# Fitting a helical minibinder to a *Nitratiruptor* protein

How can a small protein cover exposed hydrocarbon without burying nearby charges that would rather stay in water? That is the problem posed by this site on a nucleoside phosphorylase domain-containing protein from an unclassified *Nitratiruptor*, where nonpolar helix surfaces lie among lysines, arginine and glutamate.

Target sequence: MLIIAATYTEIAPLIERLNMQMIENKPFLLFANEKDRIVISGIGKIKAAAALSYALSQKREHIYNFGYAGGEHVGGMYTIHKVVDKESEKVFHIDTLPKLPRTSCTTFSKPVTTKQKTLVDMEASAIVETARLFKTPVYVIKLVSDKFEPQTLQRKSLLTTNQIDQLLSLLSLQS

Starting binder, 67 residues: MSEKAKKRARELFLKMLGMQNSTEPPTEEDVEIGREIAQFMLDNDLDELFKIAKDLEEELKREYKKQ

This is the structural model for those sequences.
């Protein structure tokens, strides 16, 4: 499988738990072990699309986007069934993972500082659209990191040990 | 995007689609194509590139139906 995250901080606990080694550092950070890869794209739709295209061109794999989102329930982890690109108004319906609550996500080009009806992020729509270009299955998993106050984000991972174990279990069942 | 860049983007997307049907490991050329696509996305309008890719796929579907 291929995991894509915008920042190292978001996904560092999985890199450690999976005993991954950095195999490339340009144009994107790419980590691997015998089975799986993680690509770190940088923030935003453009970097996410580019990093995913780069990684998929090396090897086609099922795609798991993991990252932070703004939302009502800080600490909640969700599987996304609908992604909306705010700027283009495109709507993507995607498959979901079992045993996670389901919700919708709206992708913006800029950090969102006002309450929205859905989760909000900065990458998911571009990741889904790129995955469809490559005709590759994609899942989106979001951890609510802030109540629409992205400037309050801490510089450490927000994943709990239970959430790390849950992610590893879910990703193992899908592979 | 210039017409020259649009033409190159189309060429890269065609090559990418050809690789999707292969069961063989990627070659060095395949990796370079992927790196170039990623660079195009960084350097150009992303929605324009998505449109080029979509239009190309629709053209290929029409050509298939003519057979």

Nothing here has been tested at the bench; all structures and effects on binding are computed. Every swap is in the binder, and each candidate is built on and compared with the current lead, initially the starting design.

## Candidate 1

Do p.Gln20Gly, p.Arg35Lys and p.Asp45Gly together raise affinity?

Prediction: Yes, affinity improves.

In helix 1, Gln20 lies against target Phe134 and hydrogen-bonds to the backbone of target Leu133. Glycine trades these contacts for a backbone hydrogen bond to target Arg60. Lys35 in helix 2 rests on target Tyr54, as arginine did, while loop residue 45 sheds its charge and now grazes target Ile46. Any of these may help, and all carry forward in the new lead.

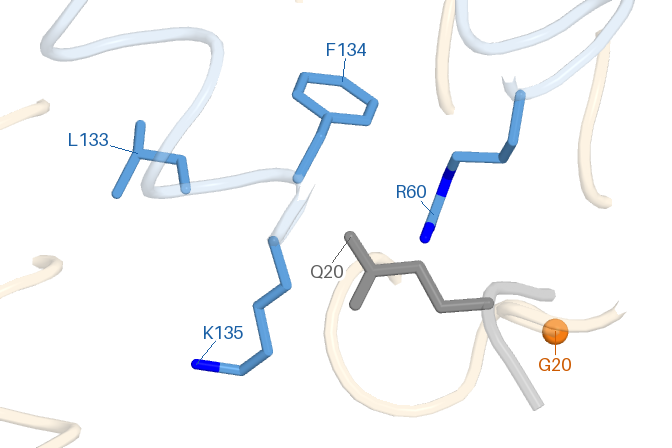
p.Gln20Gly with target Arg60, Leu133, Phe134 and Lys135, showing the old side chain in gray, the new in orange and the target in blue. These views use one predicted model apiece and draw its polar contacts as dashes; the text follows the consensus of the predictions, so the two can differ.

## Candidate 2

Is the variant with p.Met19Ile, p.Met41Leu and p.Leu46Val a stronger binder than the current lead?

Prediction: No, far weaker.

In the lead, Met19 meets target Ser57, Met41 in helix 2 covers target Ala49 and Ala50, and Leu46 in helix 3 nestles against target Lys45, Ile46 and Ala49. The variant cannot be placed reliably. All three replacements are nonpolar, so shape may be the problem: isoleucine and valine branch close to the backbone and suit helices less well.

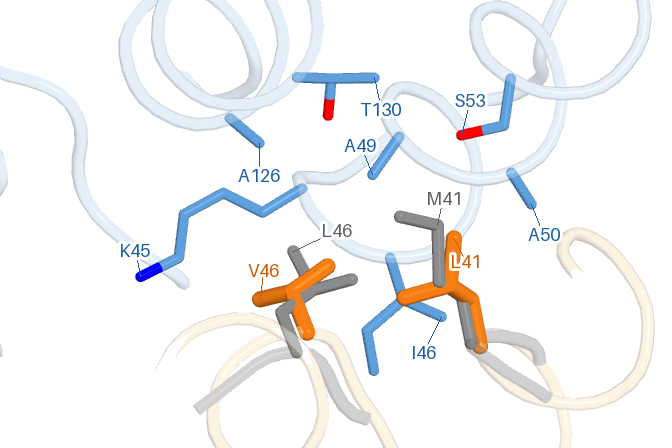
p.Met41Leu and p.Leu46Val with target Lys45, Ile46, Ala49 and Ala50.

## Candidate 3

Would p.Gly34Gln with p.Leu46Trp tighten or loosen the grip on the target?

Prediction: Loosen it, greatly.

Gly34 in helix 2 skims target Ser53, Tyr54 and Ser57, perhaps with little room for a side chain. Tryptophan is much bulkier than Leu46. Either could crowd the interface, but the binding arrangement is too uncertain to tell.

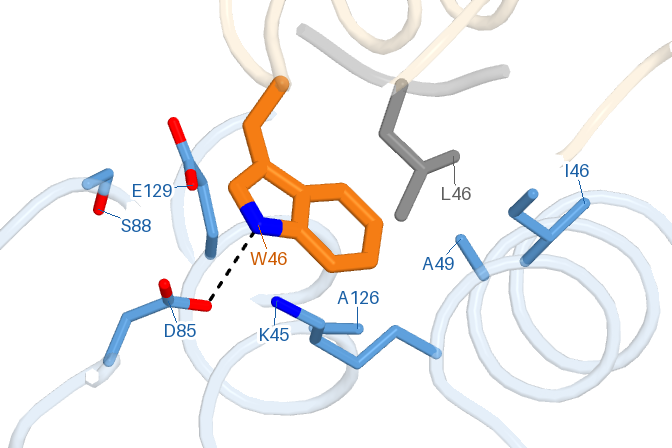
p.Leu46Trp with target Lys45, Ile46, Ala49 and Glu129.

## Candidate 4

Does binding get worse or better with p.Pro26Ile, p.Lys35Ser and p.Ala38Leu?

Prediction: Much worse, most likely.

The lead sets loop residue Pro26 against target Gln58, Lys35 against target Tyr54, and Ala38 in helix 2 against target Ala50. No dependable complex emerges for the variant. Plausibly the loop loses rigidity, serine falls short of the ring, or leucine wedges the helices apart.

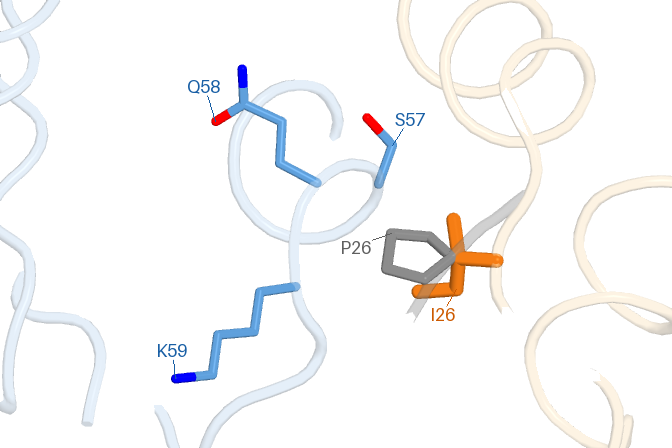
p.Pro26Ile, overlaid on the earlier design's pose, with target Ser57, Gln58 and Lys59.

## Candidate 5

True or false: p.Met41Leu with p.Glu57Lys would cost the binder some of its binding.

Prediction: True, much of it is lost.

Glu57 in helix 3 forms a salt bridge with target Lys135, which a lysine could repel. Leucine at 41 lacks methionine's slender, flexible reach. With the variant's position unresolved, both remain suspects.

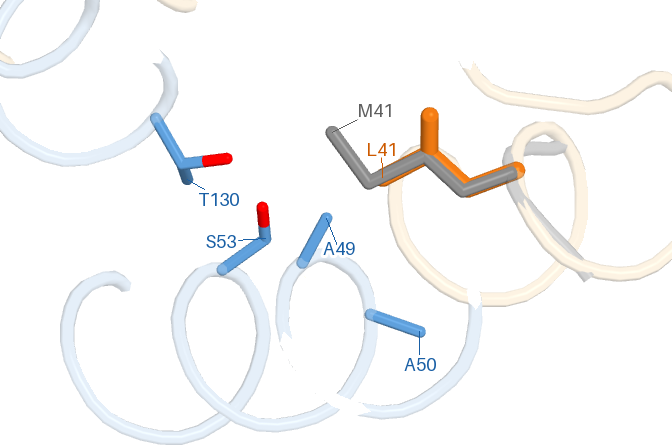
p.Met41Leu with target Ala49, Ala50, Ser53 and Thr130.

## Candidate 6

Are p.Lys35Thr, p.Leu46Tyr and p.Ala53Ile a gain-of-affinity combination?

Prediction: No, they sharply reduce affinity.

Threonine shortens the side chain lying on target Tyr54, and tyrosine brings a polar-tipped ring to Leu46's snug site. Isoleucine enlarges helix 3's Ala53, which only brushes target Leu133. Poor fit is plausible, though no trustworthy arrangement is found.

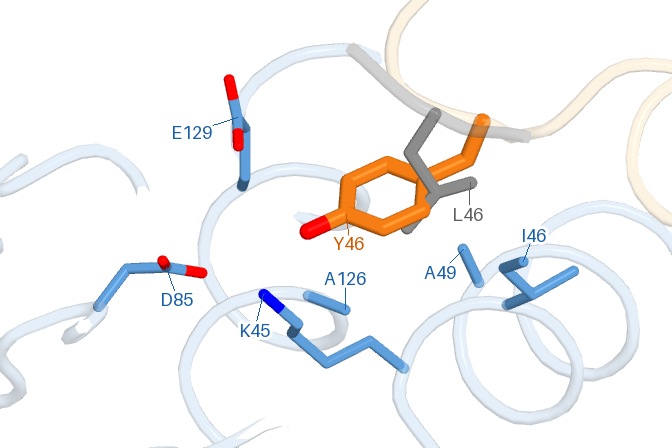
p.Leu46Tyr with target Lys45, Ile46, Ala49 and Glu129.

## Candidate 7

Does the variant carrying p.Met41Gln, p.Leu42Val and p.Phe50Asn bind more strongly than the current lead?

Prediction: No, far more weakly.

Like Met41, its neighbor Leu42 covers target Ala50, while Phe50 in helix 3 lies across target Glu129 and Leu133. Polar amides and a shorter valine probably shield these surfaces poorly, and the model finds no convincing placement.

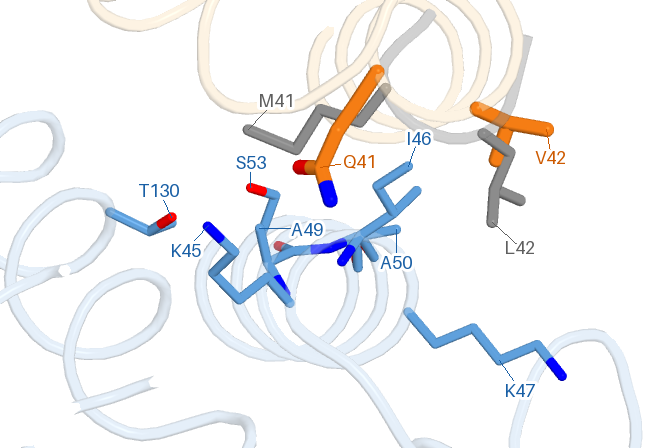
p.Met41Gln and p.Leu42Val, overlaid on the earlier design's pose, with target Lys47, Ala49, Ala50 and Ser53.

## Candidate 8

Would p.Ala5Glu, p.Lys35Arg and p.Leu46Ala tighten or loosen the grip?

Prediction: Loosen it, by a wide margin.

Position 5 in helix 1 stays off the interface, and Arg35 still rests on target Tyr54. Ala46, however, loses target Lys45 and only grazes target Ile46 and Ala49, making lost packing the likeliest cause. Elsewhere, binder Met19 and Asn21 gain hydrogen bonds to target Arg60 and Lys135 respectively, while binder Glu57 loses its salt bridge.

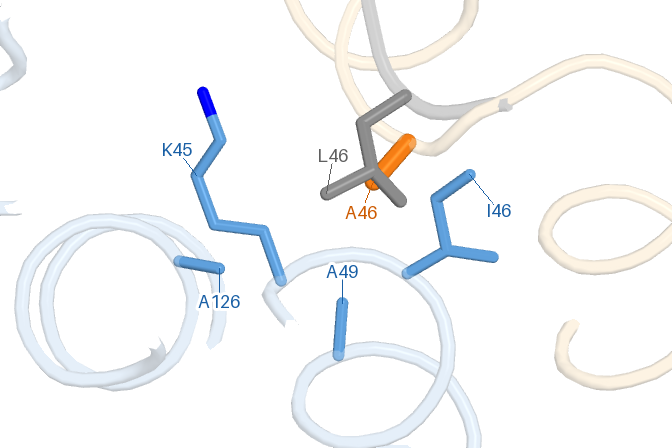
p.Leu46Ala with target Lys45, Ile46, Ala49 and Ala126.

## Candidate 9

Can you tell whether binding gets worse or better with p.Asn21Asp, p.Gly34His and p.Phe50Leu?

Prediction: Considerably worse, most likely.

Asn21 in helix 1 lightly contacts target Arg60, so aspartate could offer a complementary charge. But histidine adds bulk where Gly34 approaches the target, and leucine lacks Phe50's broad face. The variant's docking is too doubtful to separate these effects.

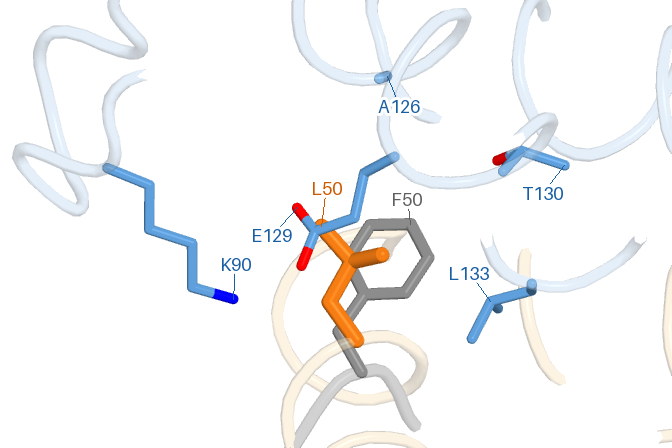
p.Phe50Leu, overlaid on the earlier design's pose, with target Lys90, Glu129 and Leu133.

## Candidate 10

True or false: p.Gly34Asn, p.Leu46Tyr and p.Glu57Asp would cost some binding.

Prediction: True, a great deal is lost.

Aspartate keeps Glu57's charge but shortens its reach toward target Lys135. Positions 34 and 46 both grow, as in candidate 3, and again no reliable complex forms in the model. Crowding is a reasonable guess.

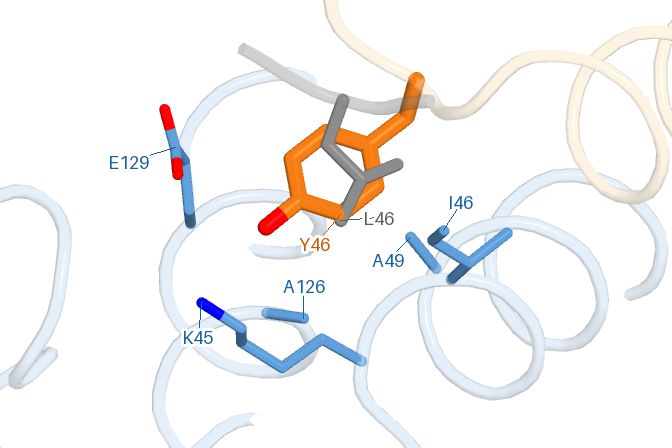
p.Leu46Tyr with target Lys45, Ile46, Ala49 and Ala126.

## Candidate 11

Are p.Val31Ala and p.Ile33Ala a gain-of-affinity pair?

Prediction: Yes, affinity improves greatly.

Both sit in helix 2. Position 31 grazes target Ser57 and Gln58 before and after, and position 33 has no lasting target contact. Binder Met19 gains packing against target Phe134 and a backbone hydrogen bond to target Arg60. Binder Asn21 hydrogen-bonds to target Lys135, while binder Glu57 loses its salt bridge.

Those same polar changes appear in candidate 8, so they cannot explain the gain alone. Alanine favors helices, and may steady helix 2 or let the binder settle better. Both swaps join the current lead.

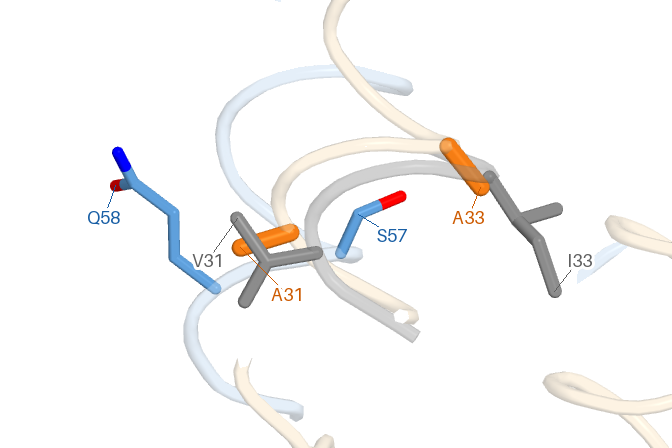
p.Val31Ala and p.Ile33Ala with target Ser57 and Gln58.

## Candidate 12

Is the p.Phe50Met, p.Glu57Lys, p.Tyr64Arg variant a stronger binder than the current lead?

Prediction: No, much weaker.

Of these helix 3 residues, only Phe50 steadily touches the target in the new lead, at Glu129 and Leu133. Losing its ring may matter, as may the added positive charge. The variant's orientation remains unsettled.

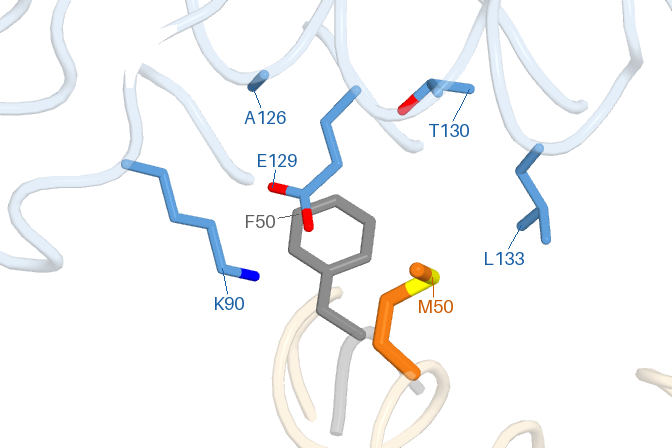
p.Phe50Met with target Lys90, Glu129 and Leu133.

## Candidate 13

Would p.Phe50Met, p.Asp55Lys and p.Lys65Ala tighten or loosen the hold?

Prediction: Loosen it, substantially.

Met50 still reaches target Glu129 and Leu133, and binder Phe13 now meets that leucine too. Positions 55 and 65 in helix 3 stay clear of the target. The contacts do not explain the loss, though a flexible chain may fill the space less well than a rigid ring.

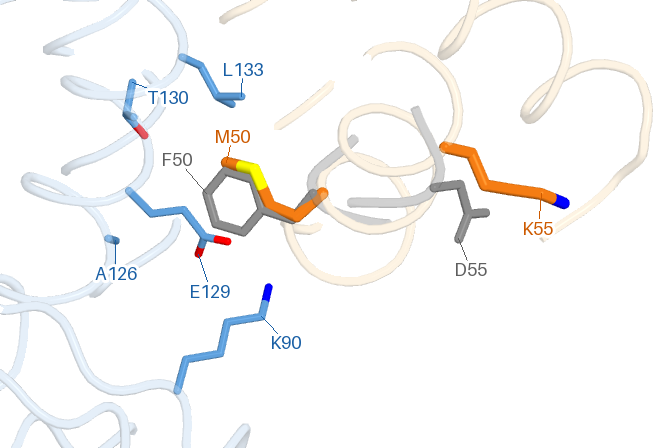
p.Phe50Met and p.Asp55Lys with target Lys90, Glu129 and Leu133.

## Candidate 14

With p.Asn21Leu, p.Leu42Phe and p.Gly45Pro, does binding get worse or better?

Prediction: Far worse, most likely.

Phe42 keeps leucine's contacts with target Lys47 and Ala50 and adds target Phe28 and Ile46. Binder Ala53 settles against target Leu133, and binder Glu57 regains its salt bridge. However, Leu21 cannot keep the hydrogen bond to target Lys135, Pro45 leaves target Ile46, and binder Asp47 approaches the like-charged target Glu87. Repulsion or loop strain may outweigh the extra packing.

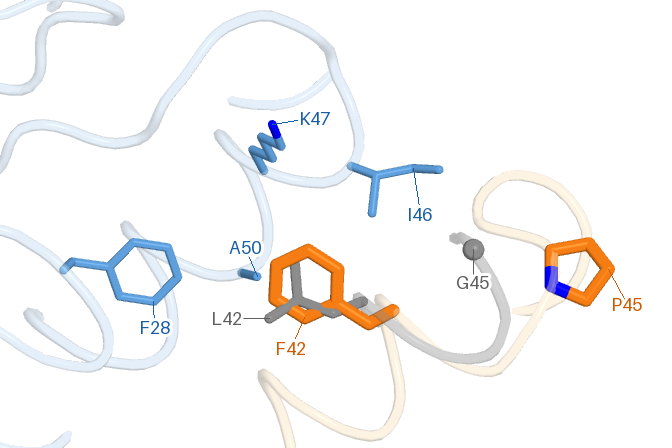
p.Leu42Phe and p.Gly45Pro with target Phe28, Ile46, Lys47 and Ala50.

## Candidate 15

True or false: p.Pro26Thr, p.Lys35Phe and p.Ala38Leu would sacrifice some binding.

Prediction: True, and the loss is large.

The lead's Pro26 now lies along target Ser57, Gln58 and Lys59. Phenylalanine at 35 could in principle stack on target Tyr54, yet no credible arrangement results. As in candidate 4, a looser loop or crowding at target Ala50 may be responsible.

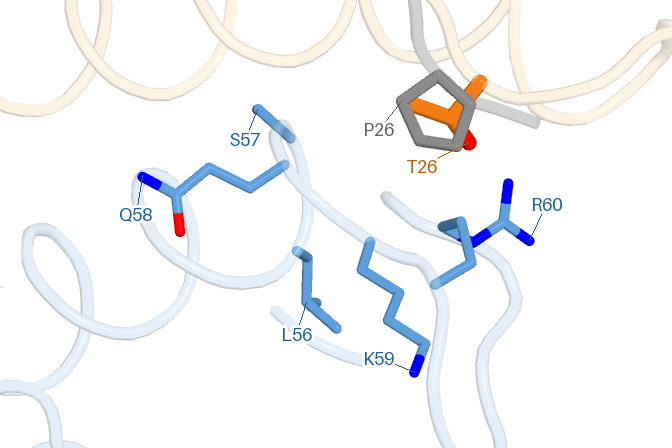
p.Pro26Thr, overlaid on the earlier design's pose, with target Ser57, Gln58 and Lys59.

## Candidate 16

Do p.Ala38Glu, p.Gly45Ala and p.Leu46His raise affinity?

Prediction: No, they reduce it steeply.

Glutamate could bury a charge against target Ala50, alanine restricts the loop beside target Ile46, and histidine makes the Leu46 site more polar. These remain inferences, since the variant's placement is uncertain.

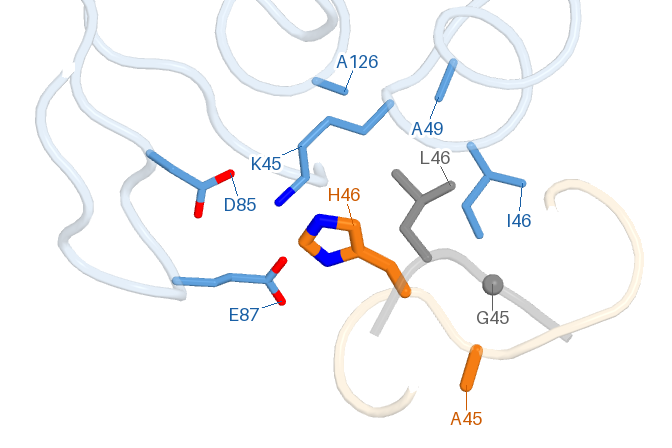
p.Leu46His and p.Gly45Ala with target Lys45, Ile46, Ala49 and Glu87.

## What this target asks of a binder

Candidate 11 is best overall, with a confidently modelled interface and far stronger predicted binding than the start. It carries p.Gln20Gly, p.Val31Ala, p.Ile33Ala, p.Arg35Lys and p.Asp45Gly.

Final sequence: MSEKAKKRARELFLKMLGMGNSTEPPTEEDAEAGKEIAQFMLDNGLDELFKIAKDLEEELKREYKKQ

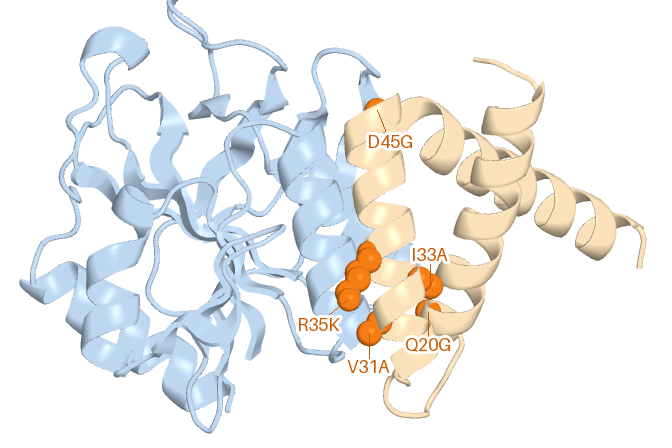
The final complex, with the target pale blue, the binder pale orange and side chains that differ from the start as orange spheres.

The predictions favor a closely fitted nonpolar face, although no swap is tested alone. Against the target helix running from Lys45 to Tyr54, the binder uses small Ala38, flexible Met41, medium-sized Leu42 and Leu46, and long-reaching Lys35. Binder Met16, Met19 and aromatic Phe50 cover the target's Leu133 and Phe134 patch. At the rim, binder Pro26 follows target Ser57 to Lys59, while binder Asn21 and the Met19 backbone supply hydrogen bonds.

The predictions also favor binder alanines at 31 and 33 and glycines at 20, 34 and 45. They argue against enlarging 34 or 38, resizing Leu46, replacing Phe50's ring or making the central face polar. Extra contacts alone do not ensure better predicted binding, and the best design does without the Glu57 salt bridge.